Recognition of XisI by an antibody Fv

A surface that mixes exposed aromatic rings with carboxylates sets a binder two tasks: it must shield the rings from water, and it must either leave the acids solvated or supply them with polar partners. An antibody Fv met such a surface on the XisI protein from Bacteroidota. All structures and binding outcomes described here came from computation, not measurement.

Target sequence: METVTEKTSRHQRIIVDYLKERSAIKHANLPDCENMLVADTENHHYQLLTTGWAPDRFIHSITFHLDIAPDGKIWIRANWTDTDIAQKLVERGVAKSDIVLGFYPDYMREESEYAVC

Starting Fv: VH: DVQLQESGPSLVKPSQTLSLTCSVTGDGLNAPGISWIRKFPGNRLEYMGYVSRGGKINYNPSLKSRISITRDTSKNQYYLDLNSVTTEDTATYYCANLLLEYWGQGTLVTVSA VL: DIVLTQSPATLSVTPGNSVSLSCRASQSIGQALHWYQQKSHESPRLLIKFANQLESGIPSRFSGSGSGTDFTLSINSVETEDFGMYFCQQVLKKNQTFGGGTKLEIK

The two are predicted to dock like this:
């Protein structure tokens, strides 16, 4: 039986590994931008950011924001990409019952295959 | 695969109740929340309301005095009643899962004397 | 109610060209906007969820962008099967609303 502490550590490793892999992706049209993983491992806030100069503007944006709640569930707070990050987490071994689509309005979460809260 | 099918009368007289059934078939593993939507002549879509997976109900305020959405989860059937119809209720009626990923084929209901 | 205004009402295009369809919300809805296609005598088909997430099985020539009040559906290199009606929908509130639609037709 997995404890909440063990679940949290496993989820943290999965999130960090995925966001590191994602941060290594370079796009030719954004050569002066960096992708950064920002991790608060004490309070369990994990973000991937893109920052730098595009040809005609400065970019500073969060592409993913994930939290791990005290019960060990992963809350997806923001996803500004076309990637289904919840499905990516499932592929890496996170149970669907441990994922909350935090950017969905409350009334819609019950309808997803993921946890409500 | 989940499939949705609307059924009911195609003609209803003014002042009567329009009653439609949405039958959900397919894998049968999940009883989804169901939305009702209608499309008027002229291509205007109106969200009518839903019943959630947990049985919570929400109605479009413009219809709240006339609409009832219910379900029988043992039959995987969902029901729409719209009371006191007028010719302005003539539309194609759709059921869909609450997330609107899967839609039924729609059924045209004409309200005419 | 949150009002969605779609423009243009009709858009004529030659197959192979690219188009953009606009949806504007009367108040900020964040990313809570979906896009649908409806061809004659068919049910609506979900294309894009939450402004920019392509639904499974939808061709990659479709994309969505925007947030807040201004949203765009883009179709790169329109194909003959793309002609029909396109609707936006806000899902922020339980009382969901649809835009008036844009008709995409052959030029």
């Amino acid at each position: 039986m997995e404890t909440v502490t063990e679940k949290t550590s496993r989820h943290q490793r999965i999130i960090v590994d995925y966001l590191k892999e994602r941060s290594a992706i370079k796009h030719a049209n954004l050569p002066d931008c960096e992708n950064m993983l920002v991790a608060d491992t004490e309070n369990h806030h994990y973000q991937l950011l893109t920052t730098g100069w595009a040809p005609d503007r400065f970019i500073h944006s969060i592409t993913f924001h994930l939290d791990i709640a005290p019960d060990g569930k992963i809350w997806i707070r923001a996803n500004w990409t076309d990637t289904d990050i919840a499905q990516k987490l499932v592929e890496r071994g996170v149970a669907k019952s441990d994922i909350v689509l935090g950017f969905y309005p409350d009334y819609m979460r019950e309808e997803s295959e993921y946890a409500v809260c | 695969d989940v499939q949705l099918q609307e059924s009911g009368p195609s003609l209803v007289k003014p002042s009567q109740t329009l009653s439609l059934t949405c039958s959900v078939t397919g894998d049968g593993l999940n009883a989804p929340g169901i939305s009702w939507i209608r499309k008027f002549p002229g291509n205007r879509l109106e969200y009518m309301g839903y019943v959630s997976r947990g049985g919570k109900i929400n109605y479009n305020p413009s219809l709240k005095s006339r609409i009832s959405i219910t379900r029988d989860t043992s039959k995987n059937q969902y029901y729409l009643d719209l009371n006191s119809v007028t010719t302005e209720d003539t539309a194609t009626y759709y059921c869909a899962n609450l997330l609107l990923e899967y839609w039924g084929q729609g059924t045209l209901v004409t309200v005419s004397a | 109610d949150i009002v969605l205004t779609q423009s243009p009402a009709t858009l004529s295009v030659t197959p192979g060209n690219s188009v953009s369809l606009s949806c504007r919300a009367s108040q900020s809805i964040g990313q809570a906007l979906h896009w649908y296609q409806q061809k004659s005598h068919e049910s609506p088909r979900l294309l894009i969820k939450f402004a920019n997430q392509l639904e499974s099985g939808i061709p990659s020539r479709f994309s969505g962008s925007g947030s807040g009040t201004d949203f765009t559906l883009s179709i790169n290199s329109v194909e003959t099967e793309d002609f029909g009606m396109y609707f936006c929908q806000q899902v922020l509130k339980k009382n969901q609303t649809f835009g008036g639609g844009t008709k995409l037709e052959i030029k």

Antibody residues carry HC or LC for the heavy or light chain, and unprefixed residues belong to the target. Numbering runs sequentially along each chain. At the outset, the heavy chain and CDR-L3 surrounded the helical stretch bearing Tyr107, Met108, Glu110 and Glu111, while other light-chain residues met the loops around Trp80 and Phe103. Each design was made from, and compared with, the best so far, called the template.

The first design combined LC F50W and LC N52D, and computed binding was essentially unchanged. In CDR-L2, the tryptophan covered the same nonpolar patch as the phenylalanine had: Phe103, Tyr104, Pro105 and Met108. The aspartate rested against Trp80, which the asparagine had only grazed. The larger ring reached no new partner, and the starting Fv remained the template.

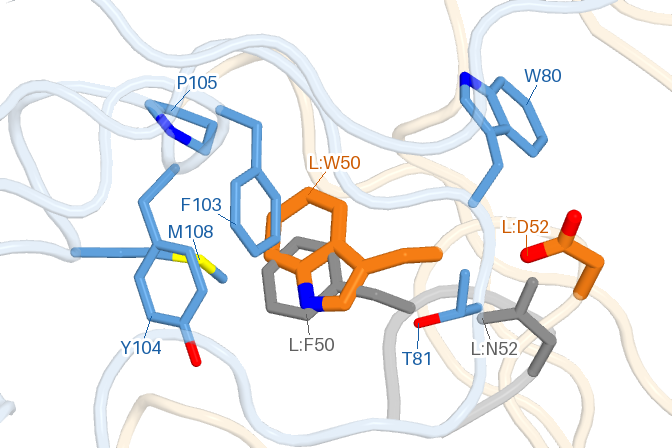
LC F50W and LC N52D, with old side chains in gray, new ones in orange, and target Trp80, Thr81, Phe103, Tyr104, Pro105 and Met108 in blue. In every panel, a dashed line is a polar contact in that particular model; the text counts only contacts that most of the models share.

Pairing HC S52R with LC F50Y gave a large predicted loss. In CDR-H2, the arginine replaced the serine's hydrogen bond to Glu110 with a salt bridge and leaned on Tyr107. LC Tyr50 kept Phe103 and Tyr104 but lost Pro105 and Met108. Either crowding beside the helix or a hydroxyl at the nonpolar patch may have outweighed the new charge pairing.

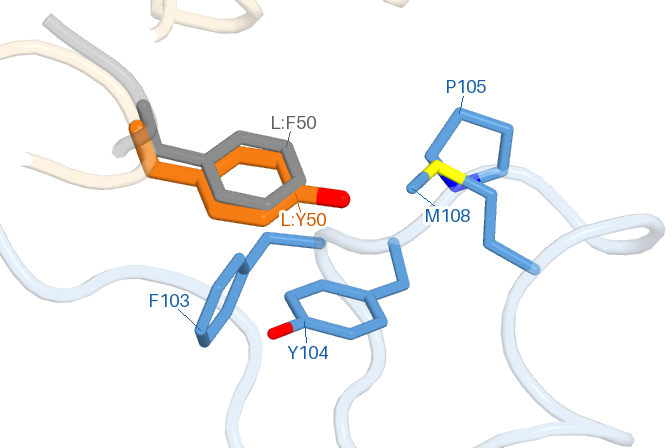
LC F50Y beside target Phe103, Tyr104, Pro105 and Met108.

With LC Q31Y alone, the design ranked level with the template. This CDR-L1 position lay against Trp80 before and after, while framework LC Ser67 lost its contact with that ring. An aromatic partner for Trp80 apparently offered no net advantage here.

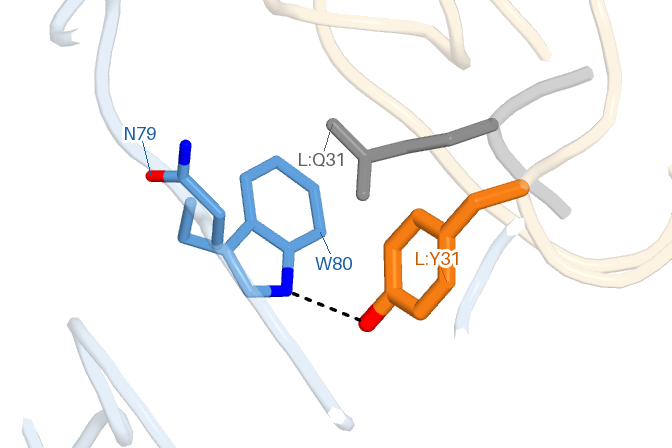
LC Q31Y with target Asn79 and Trp80.

The next design carried HC L98I and LC L54R, and computed binding went up. In CDR-H3, the isoleucine retained the leucine's contacts with Tyr107 and Glu111. In CDR-L2, where LC Leu54 had lacked a steady partner, the arginine formed a salt bridge with Asp82. LC Gln31 and LC Asn52 also gained hydrogen bonds to the backbone of Asn79 and Trp80, respectively. Closer engagement of this loop was a plausible cause, although neither mutation was tested alone. This design became the template.

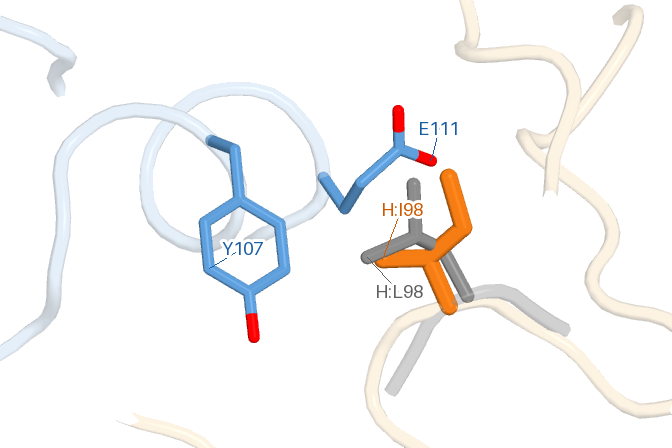
HC L98I with target Tyr107 and Glu111.

LC N52T brought a predicted gain. The threonine stayed against Trp80 but hydrogen-bonded to the backbone of Thr81, where the asparagine had used that of Trp80. Around it, framework LC Lys49 formed a salt bridge with Asp84, LC Gln53 met Asn79, and the main chains of LC Arg54 and Asp82 became hydrogen-bonded, although HC Gly54 lost its bond to Glu110. The small, branched side chain probably seated CDR-L2 better along the acidic loop. The mutation was carried forward.

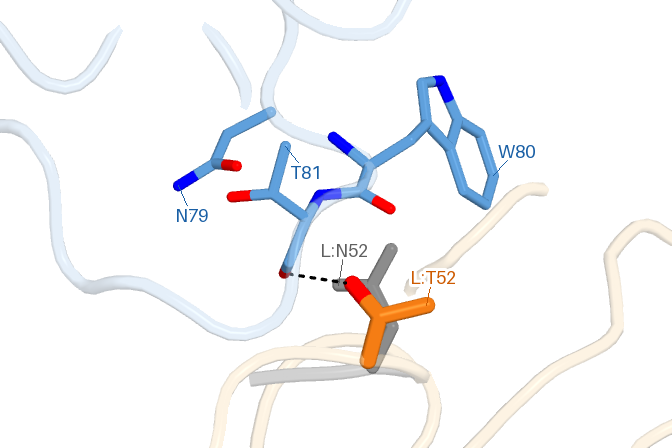
LC N52T beside target Asn79, Trp80 and Thr81.

HC R53K together with LC K93Q made no appreciable difference to the score. The CDR-H2 lysine preserved the arginine's hydrogen bonding to Glu111 and also reached the backbone of Ser112. In CDR-L3, LC position 93 bonded to Tyr107 through its main chain, which probably explained its tolerance of a new side chain. Neither mutation was kept.

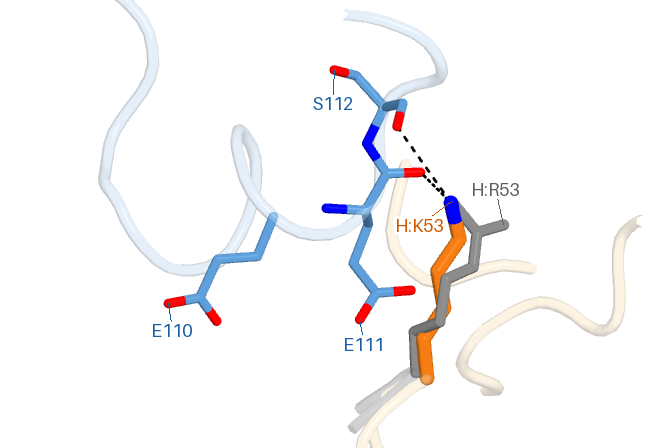
HC R53K with target Glu110, Glu111 and Ser112.

A design bearing HC P32S and HC Y50I ranked about the same as the template. Proline and serine alike only brushed Glu111 from CDR-H1, and the isoleucine gave up most of the contact that HC Tyr50 had made with Tyr107. The template's salt bridge between HC Lys56 and Glu110 also disappeared, while HC Arg53 gained a bond to the Glu110 backbone. The lost contacts were evidently dispensable or compensated.

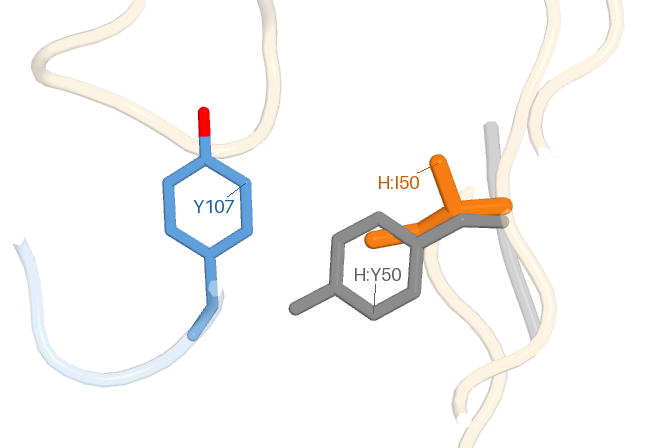
HC Y50I beside target Tyr107.

When HC L99Y was combined with LC G30I, computed binding fell steeply. HC Leu99 in CDR-H3 had fitted against Met108, Glu111 and Ser112. The tyrosine kept these partners, added Tyr104 and hydrogen-bonded to the backbone of Met108 and Ser112, but neighbouring HC Ile98 came away from Tyr107. LC position 30 remained at the fringe of Trp80. The ring may have displaced its own loop, and losing a flexible glycine may have added strain.

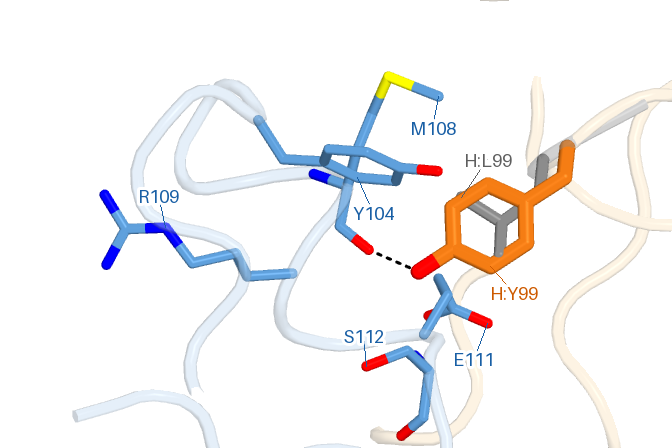
HC L99Y among target Tyr104, Met108, Arg109, Glu111 and Ser112.

HC L99Y was then paired with LC A51F, and the result was inferior by the score. The tyrosine made the same contacts as before, and the phenylalanine reached Trp80 from a previously unengaged CDR-L2 position. HC Ile98 again lost Tyr107, while LC Lys49 parted from Asp84 and LC Phe50 from Met108. Suspicion fell on the tyrosine common to both designs, although it was never isolated.

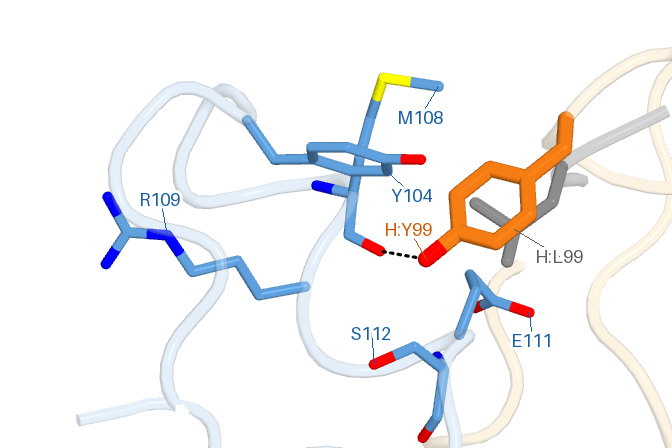
HC L99Y in this design, with target Tyr104, Met108, Arg109, Glu111 and Ser112.

On its own, HC R53K left computed binding where it was. The lysine again retained the bonding to Glu111, lay against that residue and reached the Ser112 backbone. Either long cationic side chain seemed to suit this acidic end of the helix, and the template kept its arginine.

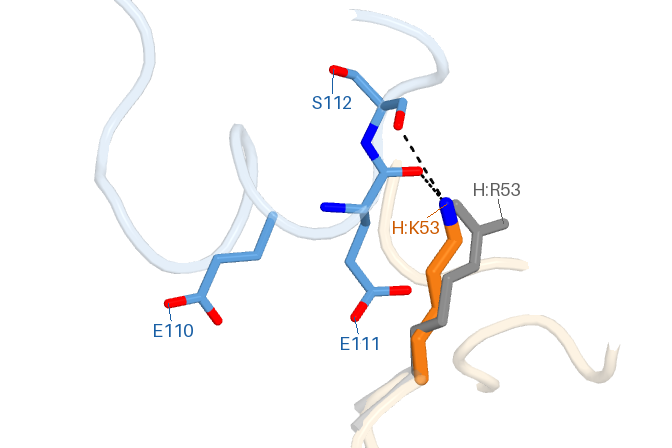
HC R53K near target Glu110, Glu111 and Ser112.

The design with HC S52Y and LC Q31V was expected to be a much weaker binder. HC Ser52 had by now only a glancing contact with Glu111, whereas the tyrosine pressed against Tyr107 and Glu110 and bonded to the Tyr107 backbone. Meanwhile, HC Lys56 lost its salt bridge to Glu110 and HC Ile98 lost Tyr107. The valine still touched Trp80 but could not reproduce the glutamine's hydrogen bond to the Asn79 backbone. Bulk at HC position 52 had again accompanied a large loss, though the missing bond may have contributed.

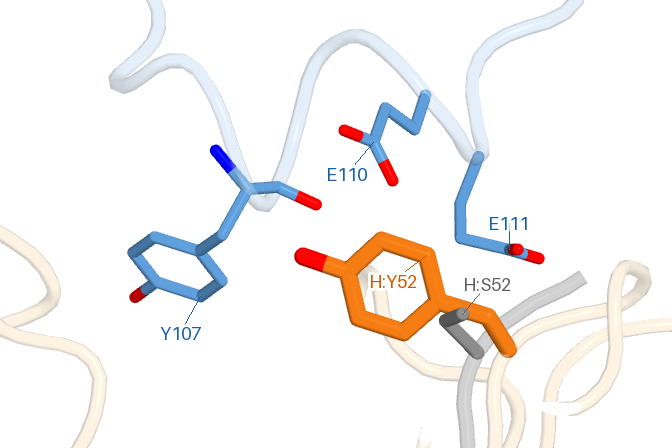
HC S52Y with target Tyr107, Glu110 and Glu111.

Introducing HC P32I and LC Q53I gave a design that ranked better. HC Ile32, like the proline, scarcely reached Glu111. LC Ile53 gave up the glutamine's hydrogen bond to the Asn79 backbone, but kept contact with Asn79 and Phe103 and extended to Asp84. HC Arg53 also gained a bond to the Ser112 backbone. A nonpolar side chain beside Phe103 offered a reasonable explanation, though the two mutations were not separated. Both entered the template.

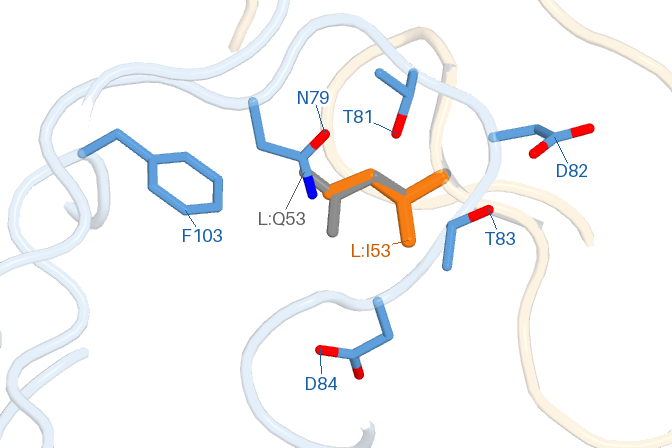
LC Q53I with target Asn79, Thr81, Asp82, Thr83, Asp84 and Phe103.

LC V91W produced a predicted loss. The CDR-L3 tryptophan retained the valine's main-chain bond to Tyr107 and its contact with Met108, and it spread onto Tyr104 and Pro105. However, LC Phe50 lost Met108 and HC Ile98 lost Tyr107. The indole appeared to win its space at the expense of established packing.

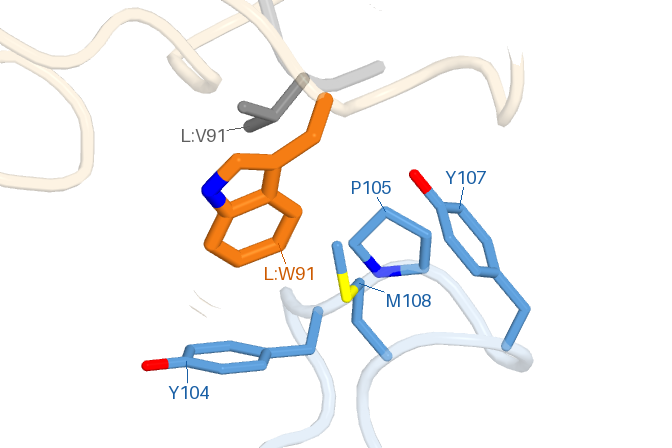
LC V91W beside target Tyr104, Pro105, Tyr107 and Met108.

HC R53K was tried on the updated template and was neutral by the score. The lysine matched the arginine's contacts with Glu111 and Ser112 and added a hydrogen bond to the Glu110 backbone. Such a bond may do little more than replace one to water, and the mutation was not adopted.

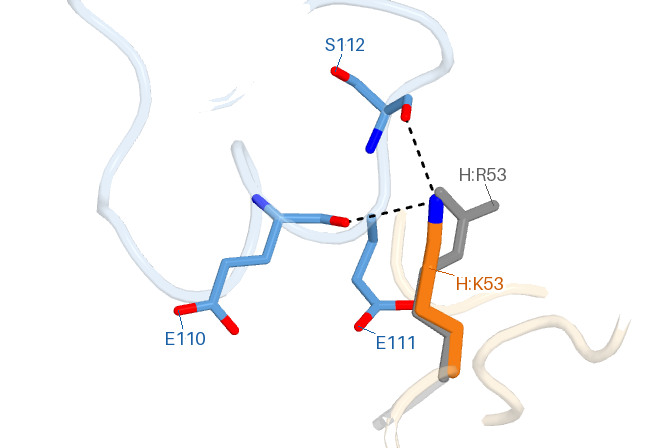
HC R53K shown with target Glu110, Glu111 and Ser112.

The reversions HC I32P and LC R54L, made together, caused no clear change in computed binding. HC position 32 stayed marginal to Glu111. LC Leu54 lost the arginine's salt bridge and packing with Asp82 but preserved the main-chain hydrogen bond. Unless the reversions offset each other, neither side chain mattered much in this setting, which pointed indirectly to HC L98I and LC Q53I in the earlier pairs. The template was retained.

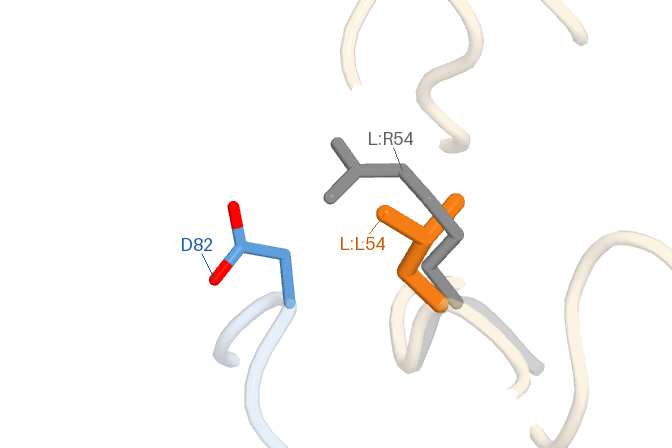
LC R54L beside target Asp82.

The best design overall therefore carried HC P32I and HC L98I with LC N52T, LC Q53I and LC L54R. It ranked far better than the starting Fv, and its interface was predicted with confidence.

Final Fv: VH: DVQLQESGPSLVKPSQTLSLTCSVTGDGLNAIGISWIRKFPGNRLEYMGYVSRGGKINYNPSLKSRISITRDTSKNQYYLDLNSVTTEDTATYYCANILLEYWGQGTLVTVSA VL: DIVLTQSPATLSVTPGNSVSLSCRASQSIGQALHWYQQKSHESPRLLIKFATIRESGIPSRFSGSGSGTDFTLSINSVETEDFGMYFCQQVLKKNQTFGGGTKLEIK

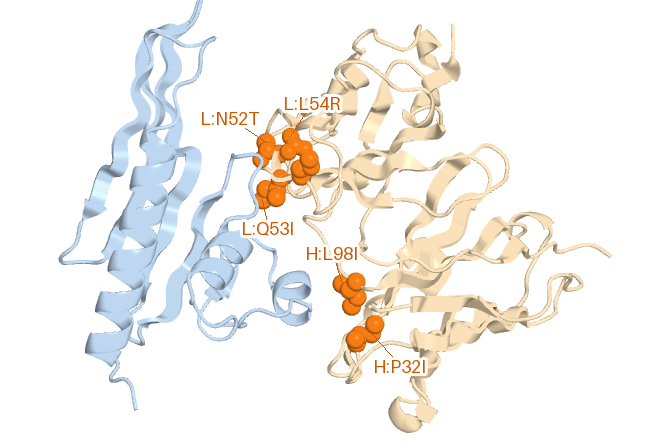
The final complex, with the target in pale blue, the Fv in pale orange and the side chains that differ from the start as orange spheres.

The predictions favored a binder that laid CDR-L2 closely along the loop from Asn79 to Asp84. This meant a small hydrogen-bonding threonine at LC 52, probably a branched nonpolar residue at LC 53, and a main-chain bond from LC 54, whose charge appeared optional. LC Lys49 paired with Asp84, and LC Gln31 served Asn79 and Trp80. The patch from Phe103 to Met108 suited a nonpolar aromatic ring at LC 50. Around the helix, the predictions favored moderate aliphatic side chains at HC 98, HC 99 and LC 91 and a small residue at HC 52, and they accepted either arginine or lysine at HC 53.

The main thing to avoid was added bulk around that helix. Every design with a larger residue at HC 52, HC 99 or LC 91 ranked worse despite its new contacts, and most had separated HC Ile98 from Tyr107.